Side-chain changes in a minibinder against salmon prostamide/prostaglandin F synthase

A loop phenylalanine stands out among the leucines and charged residues of this site on the target, prostamide/prostaglandin F synthase from Salmo salar. All structures and binding changes here are computed, not measured, and reflect how a structure predictor judges each variant's interface.

Target: MAKIELKPVGTNLLKSVSGESVELQSLWRDKPVVLFFLRRFGCQVCRWTAAEISKLEPDLTAHGIALVGIGPEETGLKEFKEGGFFKGDLYIDEKKQCYKDLGFKRYTALSVVPAALGKKIREVTTKAKAQGIQGNFTGDLLQSGGMLIVAKGGEKVLLHFVQDSPGDYVPLEDISKALDISANVQAGERPQCNDDVCTR

Starting 87-residue minibinder: MRIAVEGYIDEEGDLIVRFYLEDEPNESGFALVFDNYPLEEFVRFFRYIAREYLKERGVPVDEKVVEEAVKEFRAKARAYLRWKASQ

Backbone model:
């Protein structure tokens, strides 16, 4: 398990939707925060994941926990907001420095589209389509994402998830467990398979 | 120099596309799920990947090479879509 040093990454500057510069660490100053790092705002799987994470928003708010999404570029931000996929605040890491510091990978052209494994993402894209969620191929197609959950004041990293393949995401129960909260969300979703391994 | 583009239909009825530099055997490919995107979005995706592939191999990005690969990709995808529609 890699250790994350919050001090260096916390000083990275994000751009708010209003154009203001904000340090990443300001997001956990007064409360715990769930930080969802998107691959791309146009990514169908990212949009589906954002909508799933947003199911927790009432419970997060009730427990004084912030919900934040961070994108690697402004491409597709307007459409993402208009689509209503995410209920938390949005920021842009224009330099992608948070992505680098948190170990979020960049795919290669050969690694991003494995032949047989490409079918694993189909399960998630089928769920997204059933919910009317669509995507596109604009932006940086090779950037991966992840999740960081940080305790109030930056005292502890509660969860650090690095996406290994395009279909990976953190199940809602794992988010709730990391925050030590009970959430009233539909728990009937299939367990996520990470790297061809299904978790409970 | 040329990016070879190959396609076949697997047991589930999906188009599997492989691509590689002709001089260097390698295995890369992906399944296409056209239900989610129009053909031209997949063309946008493939064009992006072809350009990145040349960069990764240390080859200058020659637009003629990229567009020839894109033409092959589009032709295979269109043939697949016609085949699928006839099923």
């Amino acid at each position: 398990m890699a250790k994350i040093e919050l001090k260096p990454v916390g000083t990275n500057l994000l751009k708010s939707v209003s154009g203001e510069s904000v340090e990443l660490q300001s997001l956990w100053r007064d409360k715990p925060v769930v930080l969802f790092f998107l691959r791309r705002f146009g990514c169908q799987v990212c949009r589906w994941t954002a909508a799933e994470i947003s199911k927790l928003e009432p419970d997060l708010t009730a427990h004084g926990i912030a919900l934040v999404g961070i994108g690697p570029e402004e491409t597709g931000l307007k459409e993402f907001k208009e689509g209503g996929f995410f209920k938390g605040d949005l920021y842009i890491d224009e330099k992608k420095q948070c992505y680098k510091d948190l170990g979020f990978k960049r795919y290669t052209a050969l690694s991003v589209v494995p032949a047989a494994l490409g079918k694993k993402i189909r399960e998630v894209t089928t769920k997204a389509k059933a919910q009317g969620i669509q995507g596109n191929f604009t932006g940086d197609l090779l950037q991966s994402g992840g999740m960081l959950i940080v305790a109030k004041g930056g005292e502890k990293v509660l969860l650090h998830f690095v996406q290994d393949s395009p279909g990976d995401y953190v199940p809602l129960e794992d988010i709730s467990k990391a925050l030590d909260i009970s959430a009233n969300v539909q728990a009937g979703e299939r367990p996520q398979c990470n790297d061809d391994v299904c978790t409970r | 120099m040329r990016i070879a583009v190959e396609g076949y239909i697997d047991e589930e009825g999906d188009l599997i596309v492989r691509f590689y530099l002709e001089d260097e055997p390698n295995e890369s490919g992906f399944a296409l799920v056209f239900d989610n995107y129009p053909l031209e979005e997949f063309v946008r995706f493939f064009r992006y990947i072809a350009r990145e592939y040349l960069k990764e191999r240390g080859v200058p990005v020659d637009e003629k090479v990229v567009e020839e690969a894109v033409k092959e990709f589009r032709a295979k995808a269109r043939a697949y879509l016609r085949w699928k529609a006839s099923q």

The binder's first helix lies against target loop residues including A109, F137 and L141, while its acidic D10, E12 and D14 pair with target K119. Each variant is made from the baseline, the best design so far.

The first variant makes D35Y in a binder loop, where the backbone hydrogen-bonds to target K129. Predicted binding is about the same, so the baseline stays. The tyrosine bonds to the backbone of target A116 and rests on L117, I121, R122 and T125, apparently an even trade.

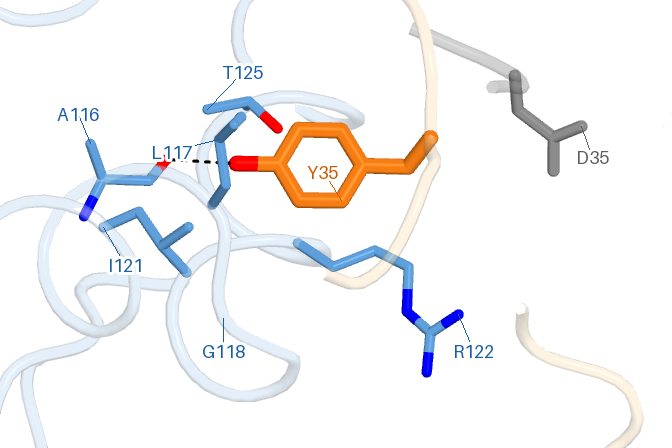
D35Y near target A116, L117 and R122, with the old binder laid onto the new pose, the old side chain gray, the new orange and target residues blue. Throughout, dashed lines are the polar contacts of just the one model drawn; the description keeps to bonds found in a majority of the models.

Next come D10W, Y37W and E52W, replacing the binder's partners for target K119, for G135 and F137, and for L142, respectively. A much weaker binder is expected. It cannot be placed reliably, perhaps because the bulky rings do not fit.

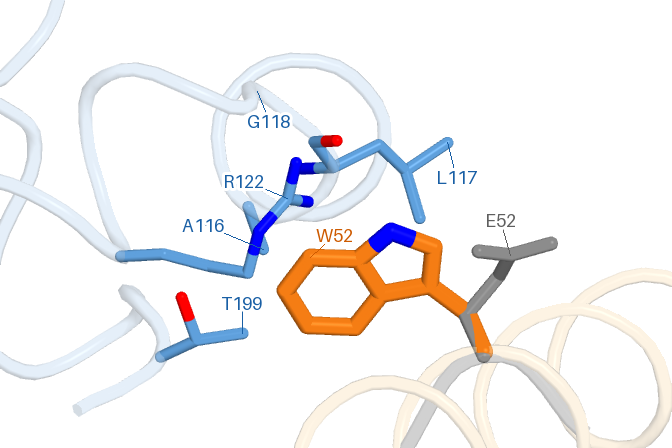
E52W, with the old binder laid onto the new pose and target L117, R122 and T199 drawn.

R44W replaces a helix arginine lying against target F137 and T138. This variant is expected to be a weaker binder. Tryptophan keeps only F137, and nearby binder Y48 loses its hydrogen bonds, suggesting that the ring unsettles the fit along this loop.

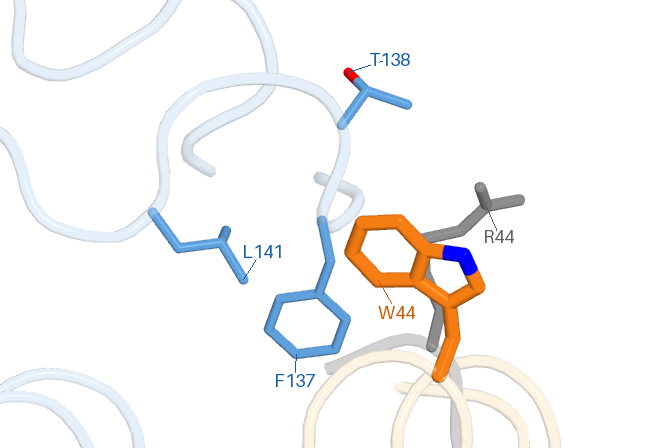
R44W beside target F137, T138 and L141.

S28P, F30P and I49M alter loop, strand and helix residues that touch target L110, V113 and A109, respectively. The prediction is a far weaker binder, with no dependable pose. Proline lacks a backbone NH and may disrupt the third strand, though no change is isolated.

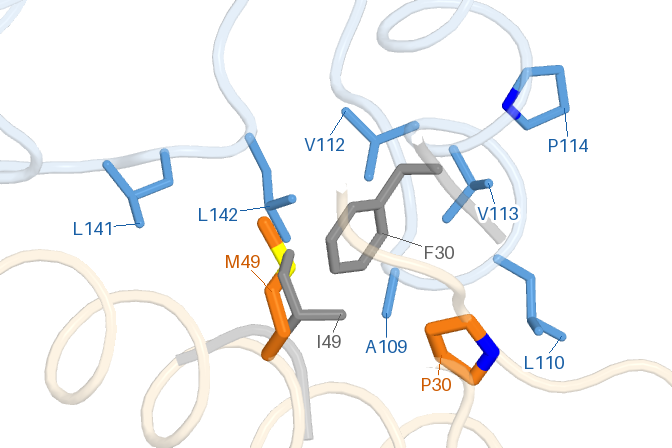
I49M and F30P with target A109, V113 and P114.

Y37T shortens a loop residue resting on target G135 and F137. The result is expected to be a weaker binder. Threonine still reaches F137, but the binder shifts and loses its salt bridges to target K119, so the ring probably helps set its orientation.

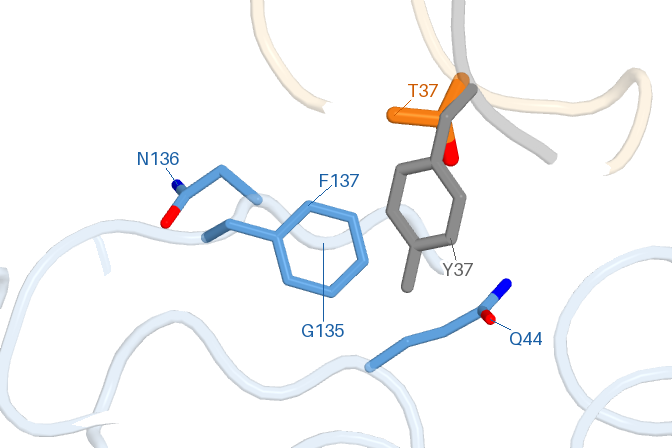
Y37T near target Q44, G135 and F137.

A31V changes a strand residue touching target K119, and F45M a helix residue touching V113, F137 and L141. Expected binding is essentially unchanged, and neither is kept. Valine meets target A115, while methionine retains F137 and L141 and seems an adequate hydrophobic substitute.

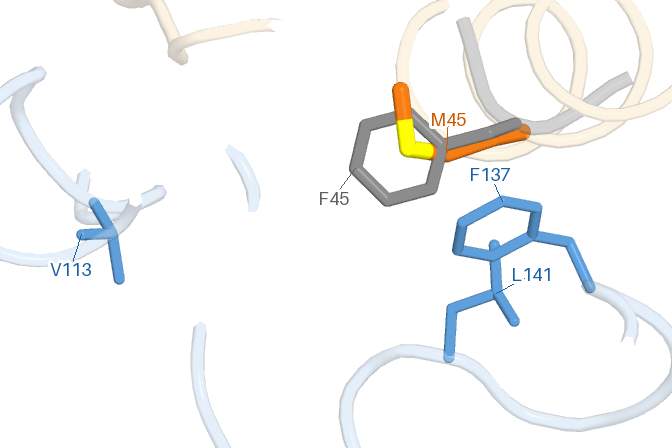
F45M against target V113, F137 and L141.

The next variant combines A31V and F45M with F30I, at a third-strand position contacting target V113. It is expected to be a stronger binder and becomes the baseline. Binder I30 and V31 only graze V113, while Y37 gains a hydrogen bond to target Q44. F30I makes the difference in this background, possibly because beta-branched isoleucine suits a strand.

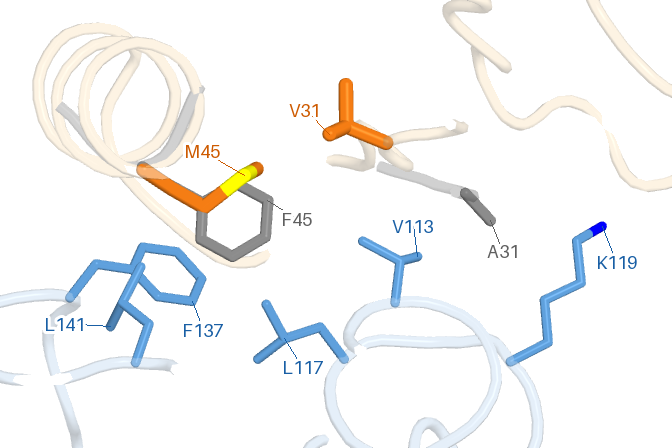
F45M and A31V with target V113, K119, F137 and L141.

G29S alters a strand glycine that skims target L110. With it come the helix changes Y48F, where tyrosine hydrogen-bonds to target D140 and covers D140, L141 and L142, and I49M, where isoleucine touches A109. A stronger binder is predicted, and all three carry forward. Binder S29 bonds to the A109 backbone, F48 keeps the ring contacts, and M49 extends to P114 and L142. Binder S28 and I30 also form backbone bonds with target S111, so strand pairing and fuller hydrophobic contact may both contribute.

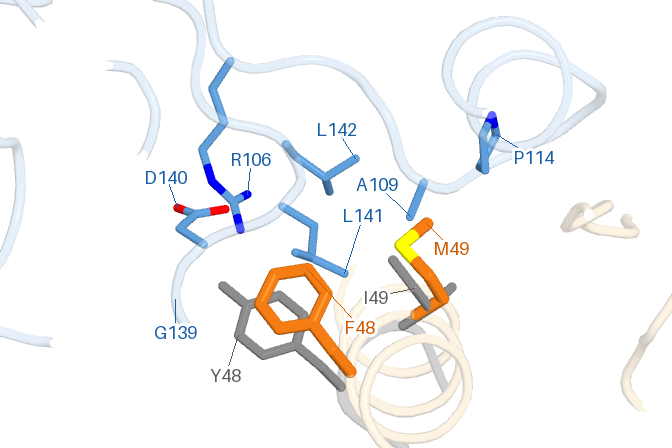
Y48F and I49M among target A109, P114, D140, L141 and L142.

S29M, Y37S and E56L replace binder residues that hydrogen-bond to target A109, to Q44, and to T108 and A109, respectively. Together they are expected to give a much weaker binder. Its placement is uncertain, and losing polar anchors along with the tyrosine ring is a plausible cause.

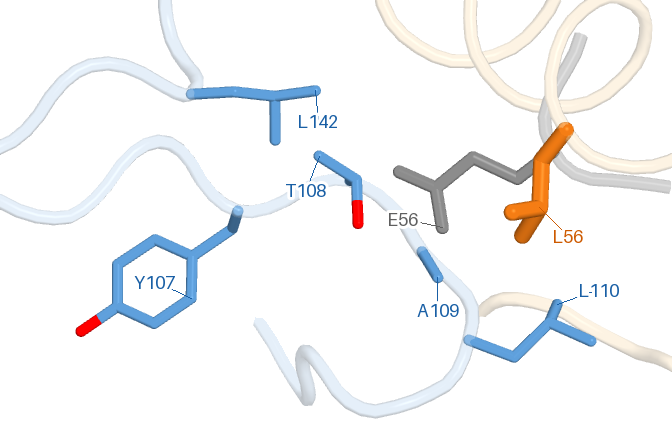
E56L near target T108, A109 and L110.

F34K changes a loop residue lying on target R122, while M49I replaces the methionine spanning A109, P114 and L142. Modelled binding is far weaker. Lysine finds no lasting partner, isoleucine touches L141 and L142, and the K119 salt bridges disappear. Repulsion from R122 or the shorter reach at position 49 could be responsible.

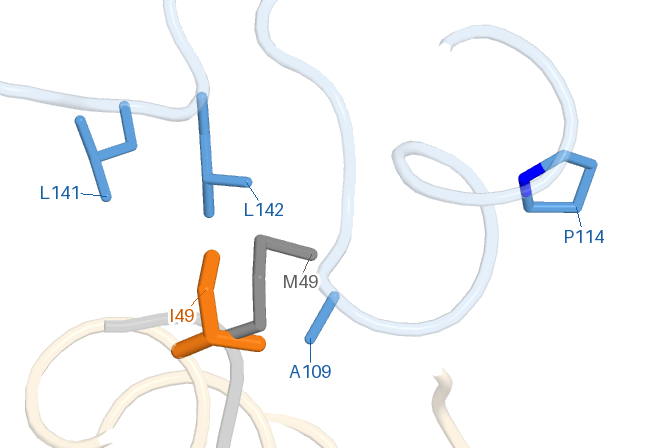
M49I with target A109, P114, L141 and L142.

I30F, Y37N and E41Y alter the strand residue paired with target S111 and A115, the loop ring on G135 and F137, and the helix glutamate bonded to the F137 backbone. This combination is expected to be a far weaker binder. No trustworthy pose emerges, perhaps because both target loops lose support at once.

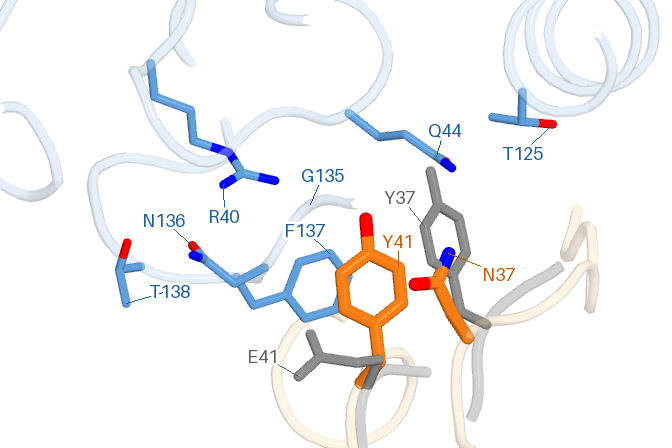
Y37N and E41Y near target Q44, G135, N136 and F137.

L32Y changes a strand residue touching target G118 and K119. In the helix, Y53V removes a ring from target L110, and E56F replaces the glutamate bonded to T108 and A109. The expectation is a much weaker binder. Binder Y32 bonds to the target A115 backbone, V53 scarcely reaches A109, and F56 touches T108 and L110 without hydrogen bonds. The K119 salt bridges also go, so lost polar contacts may explain part of the drop.

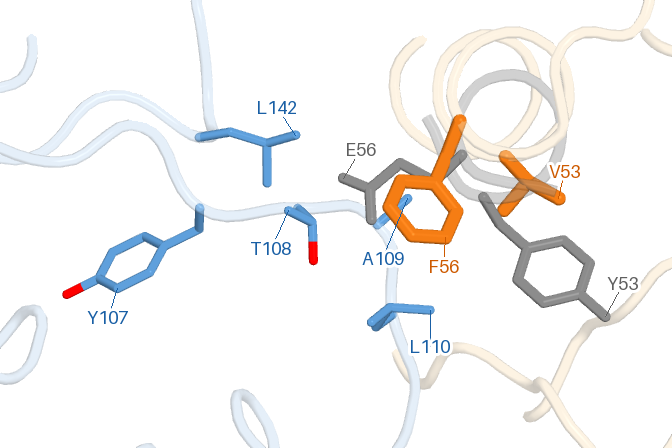
E56F and Y53V beside target T108, A109 and L110.

D14Y, V31M and E56N replace the second-strand aspartate paired with target K119 and R122, a valine brushing P114 and A115, and that same helix glutamate. Binding is predicted to be far weaker. Tyrosine merely leans on R122, methionine has no stable contact, and asparagine keeps the A109 bond but loses the one to T108. Removing negative charge opposite a basic helix probably contributes.

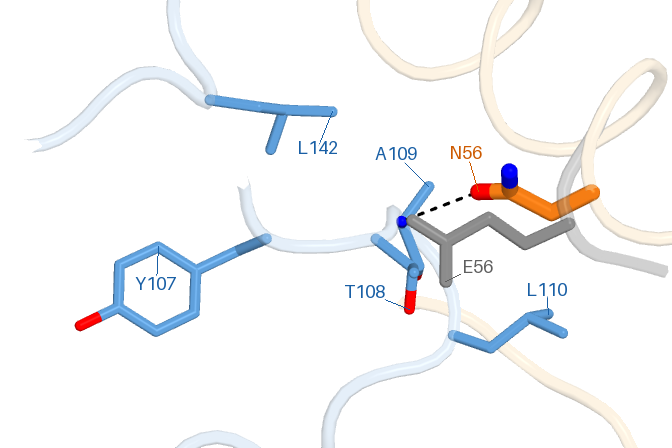
E56N beside target T108, A109 and L110.

M45L and F48Y change helix residues that together cover target F137, D140, L141 and L142. The pair is expected to make a much weaker binder. Leucine loses L141, and although tyrosine bonds to D140 and the L141 backbone, the binder shifts and loses its K119 salt bridges. Earlier baselines tolerate Y48, which casts suspicion on the branched leucine without isolating it.

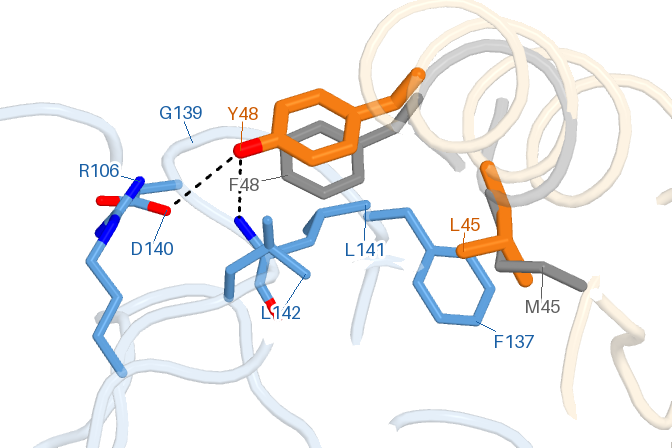
F48Y and M45L with target F137, D140, L141 and L142.

F34D replaces the loop ring on target R122, and R57M a helix arginine on L110. This variant is expected to be a slightly stronger binder and becomes the baseline. Aspartate has no consistent contact here, methionine stays on L110, and binder E56 gains a bond to the L110 backbone, while the K119 salt bridges drop out. An acid near R122 may help, but the contacts do not clearly explain the gain.

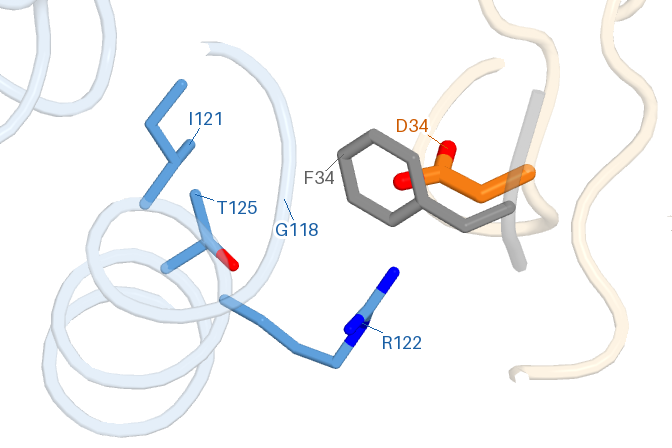
F34D near target I121, R122 and T125.

E27R reverses the charge of a loop residue that hardly reaches target L110. A stronger binder is expected, and the change is kept. Arginine also only grazes L110, though binder I30 and M49 pick up contacts with target A115 and P114. The effect may be indirect, since the arginine's own contacts do not account for it.

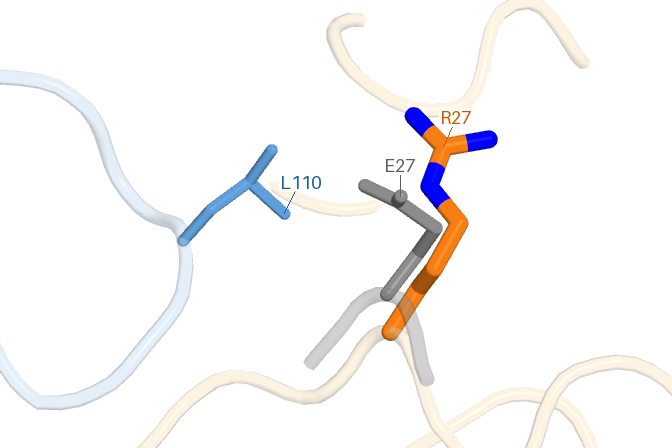
E27R near target L110.

M45S, M49I and E52W alter the helix methionines on target F137 and L141 and on A109, P114 and L142, plus the glutamate paired with R106. The outcome is a far weaker predicted binder. Serine touches only F137, isoleucine only L141 and tryptophan only L142. Thinner hydrophobic contact and the missing salt bridge likely share the cost.

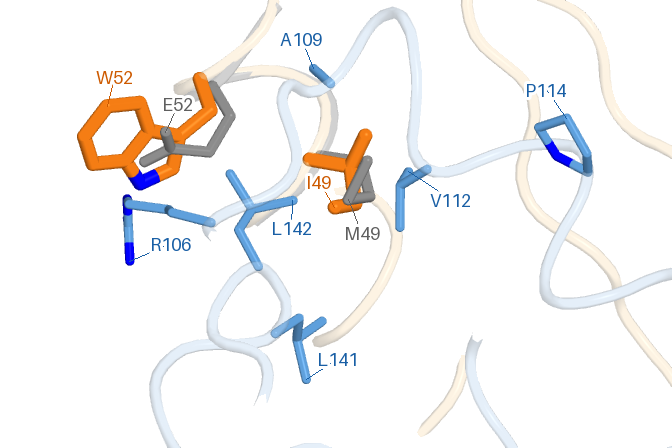
M49I and E52W among target R106, P114, L141 and L142.

The best design is therefore the E27R variant, which also carries G29S, F30I, A31V, F34D, F45M, Y48F, I49M and R57M. It is expected to be a much stronger binder than the start. Its confidently modelled interface includes the salt bridges to target K119, and binder D34 pairs with target R122.

Final design: MRIAVEGYIDEEGDLIVRFYLEDEPNRSSIVLVDDNYPLEEFVRMFRFMAREYLKEMGVPVDEKVVEEAVKEFRAKARAYLRWKASQ

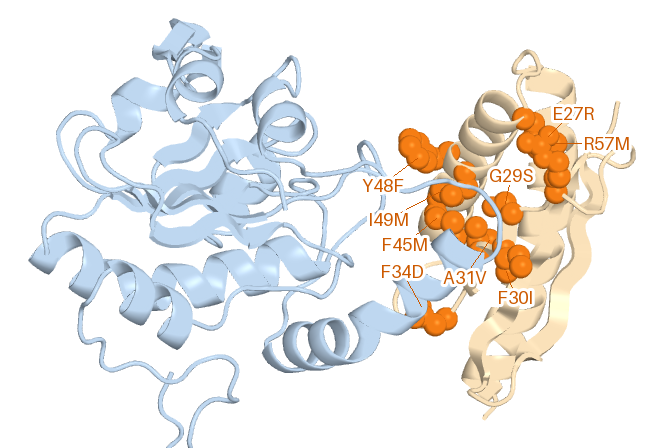
The final complex, with the target pale blue, the binder pale orange and side chains that differ from the start as orange spheres.

For this target, the predictions favor a hydrophobic helix face over target F137, L141, L142 and P114, with flexible methionines at binder 45 and 49, phenylalanine at 48, and a loop tyrosine at 37. Around that center they favor charged binder residues: E41 bonded to the F137 backbone, R44 along T138, E52 opposite R106, and E56 bonded to T108 and A109, with Y53 covering L110. They also prefer a strand bearing S29 and I30 that bonds to the target backbone, arginine at binder 27, and acids at 10, 12, 14 and perhaps 34 facing target K119 and R122.

The predictions disfavor threonine at binder 37 and tryptophan at 44. Combined changes argue, with less certainty about each, against proline in the strand, lysine at 34, shorter side chains at 45 and 49, and bulky rings in place of the interface acids.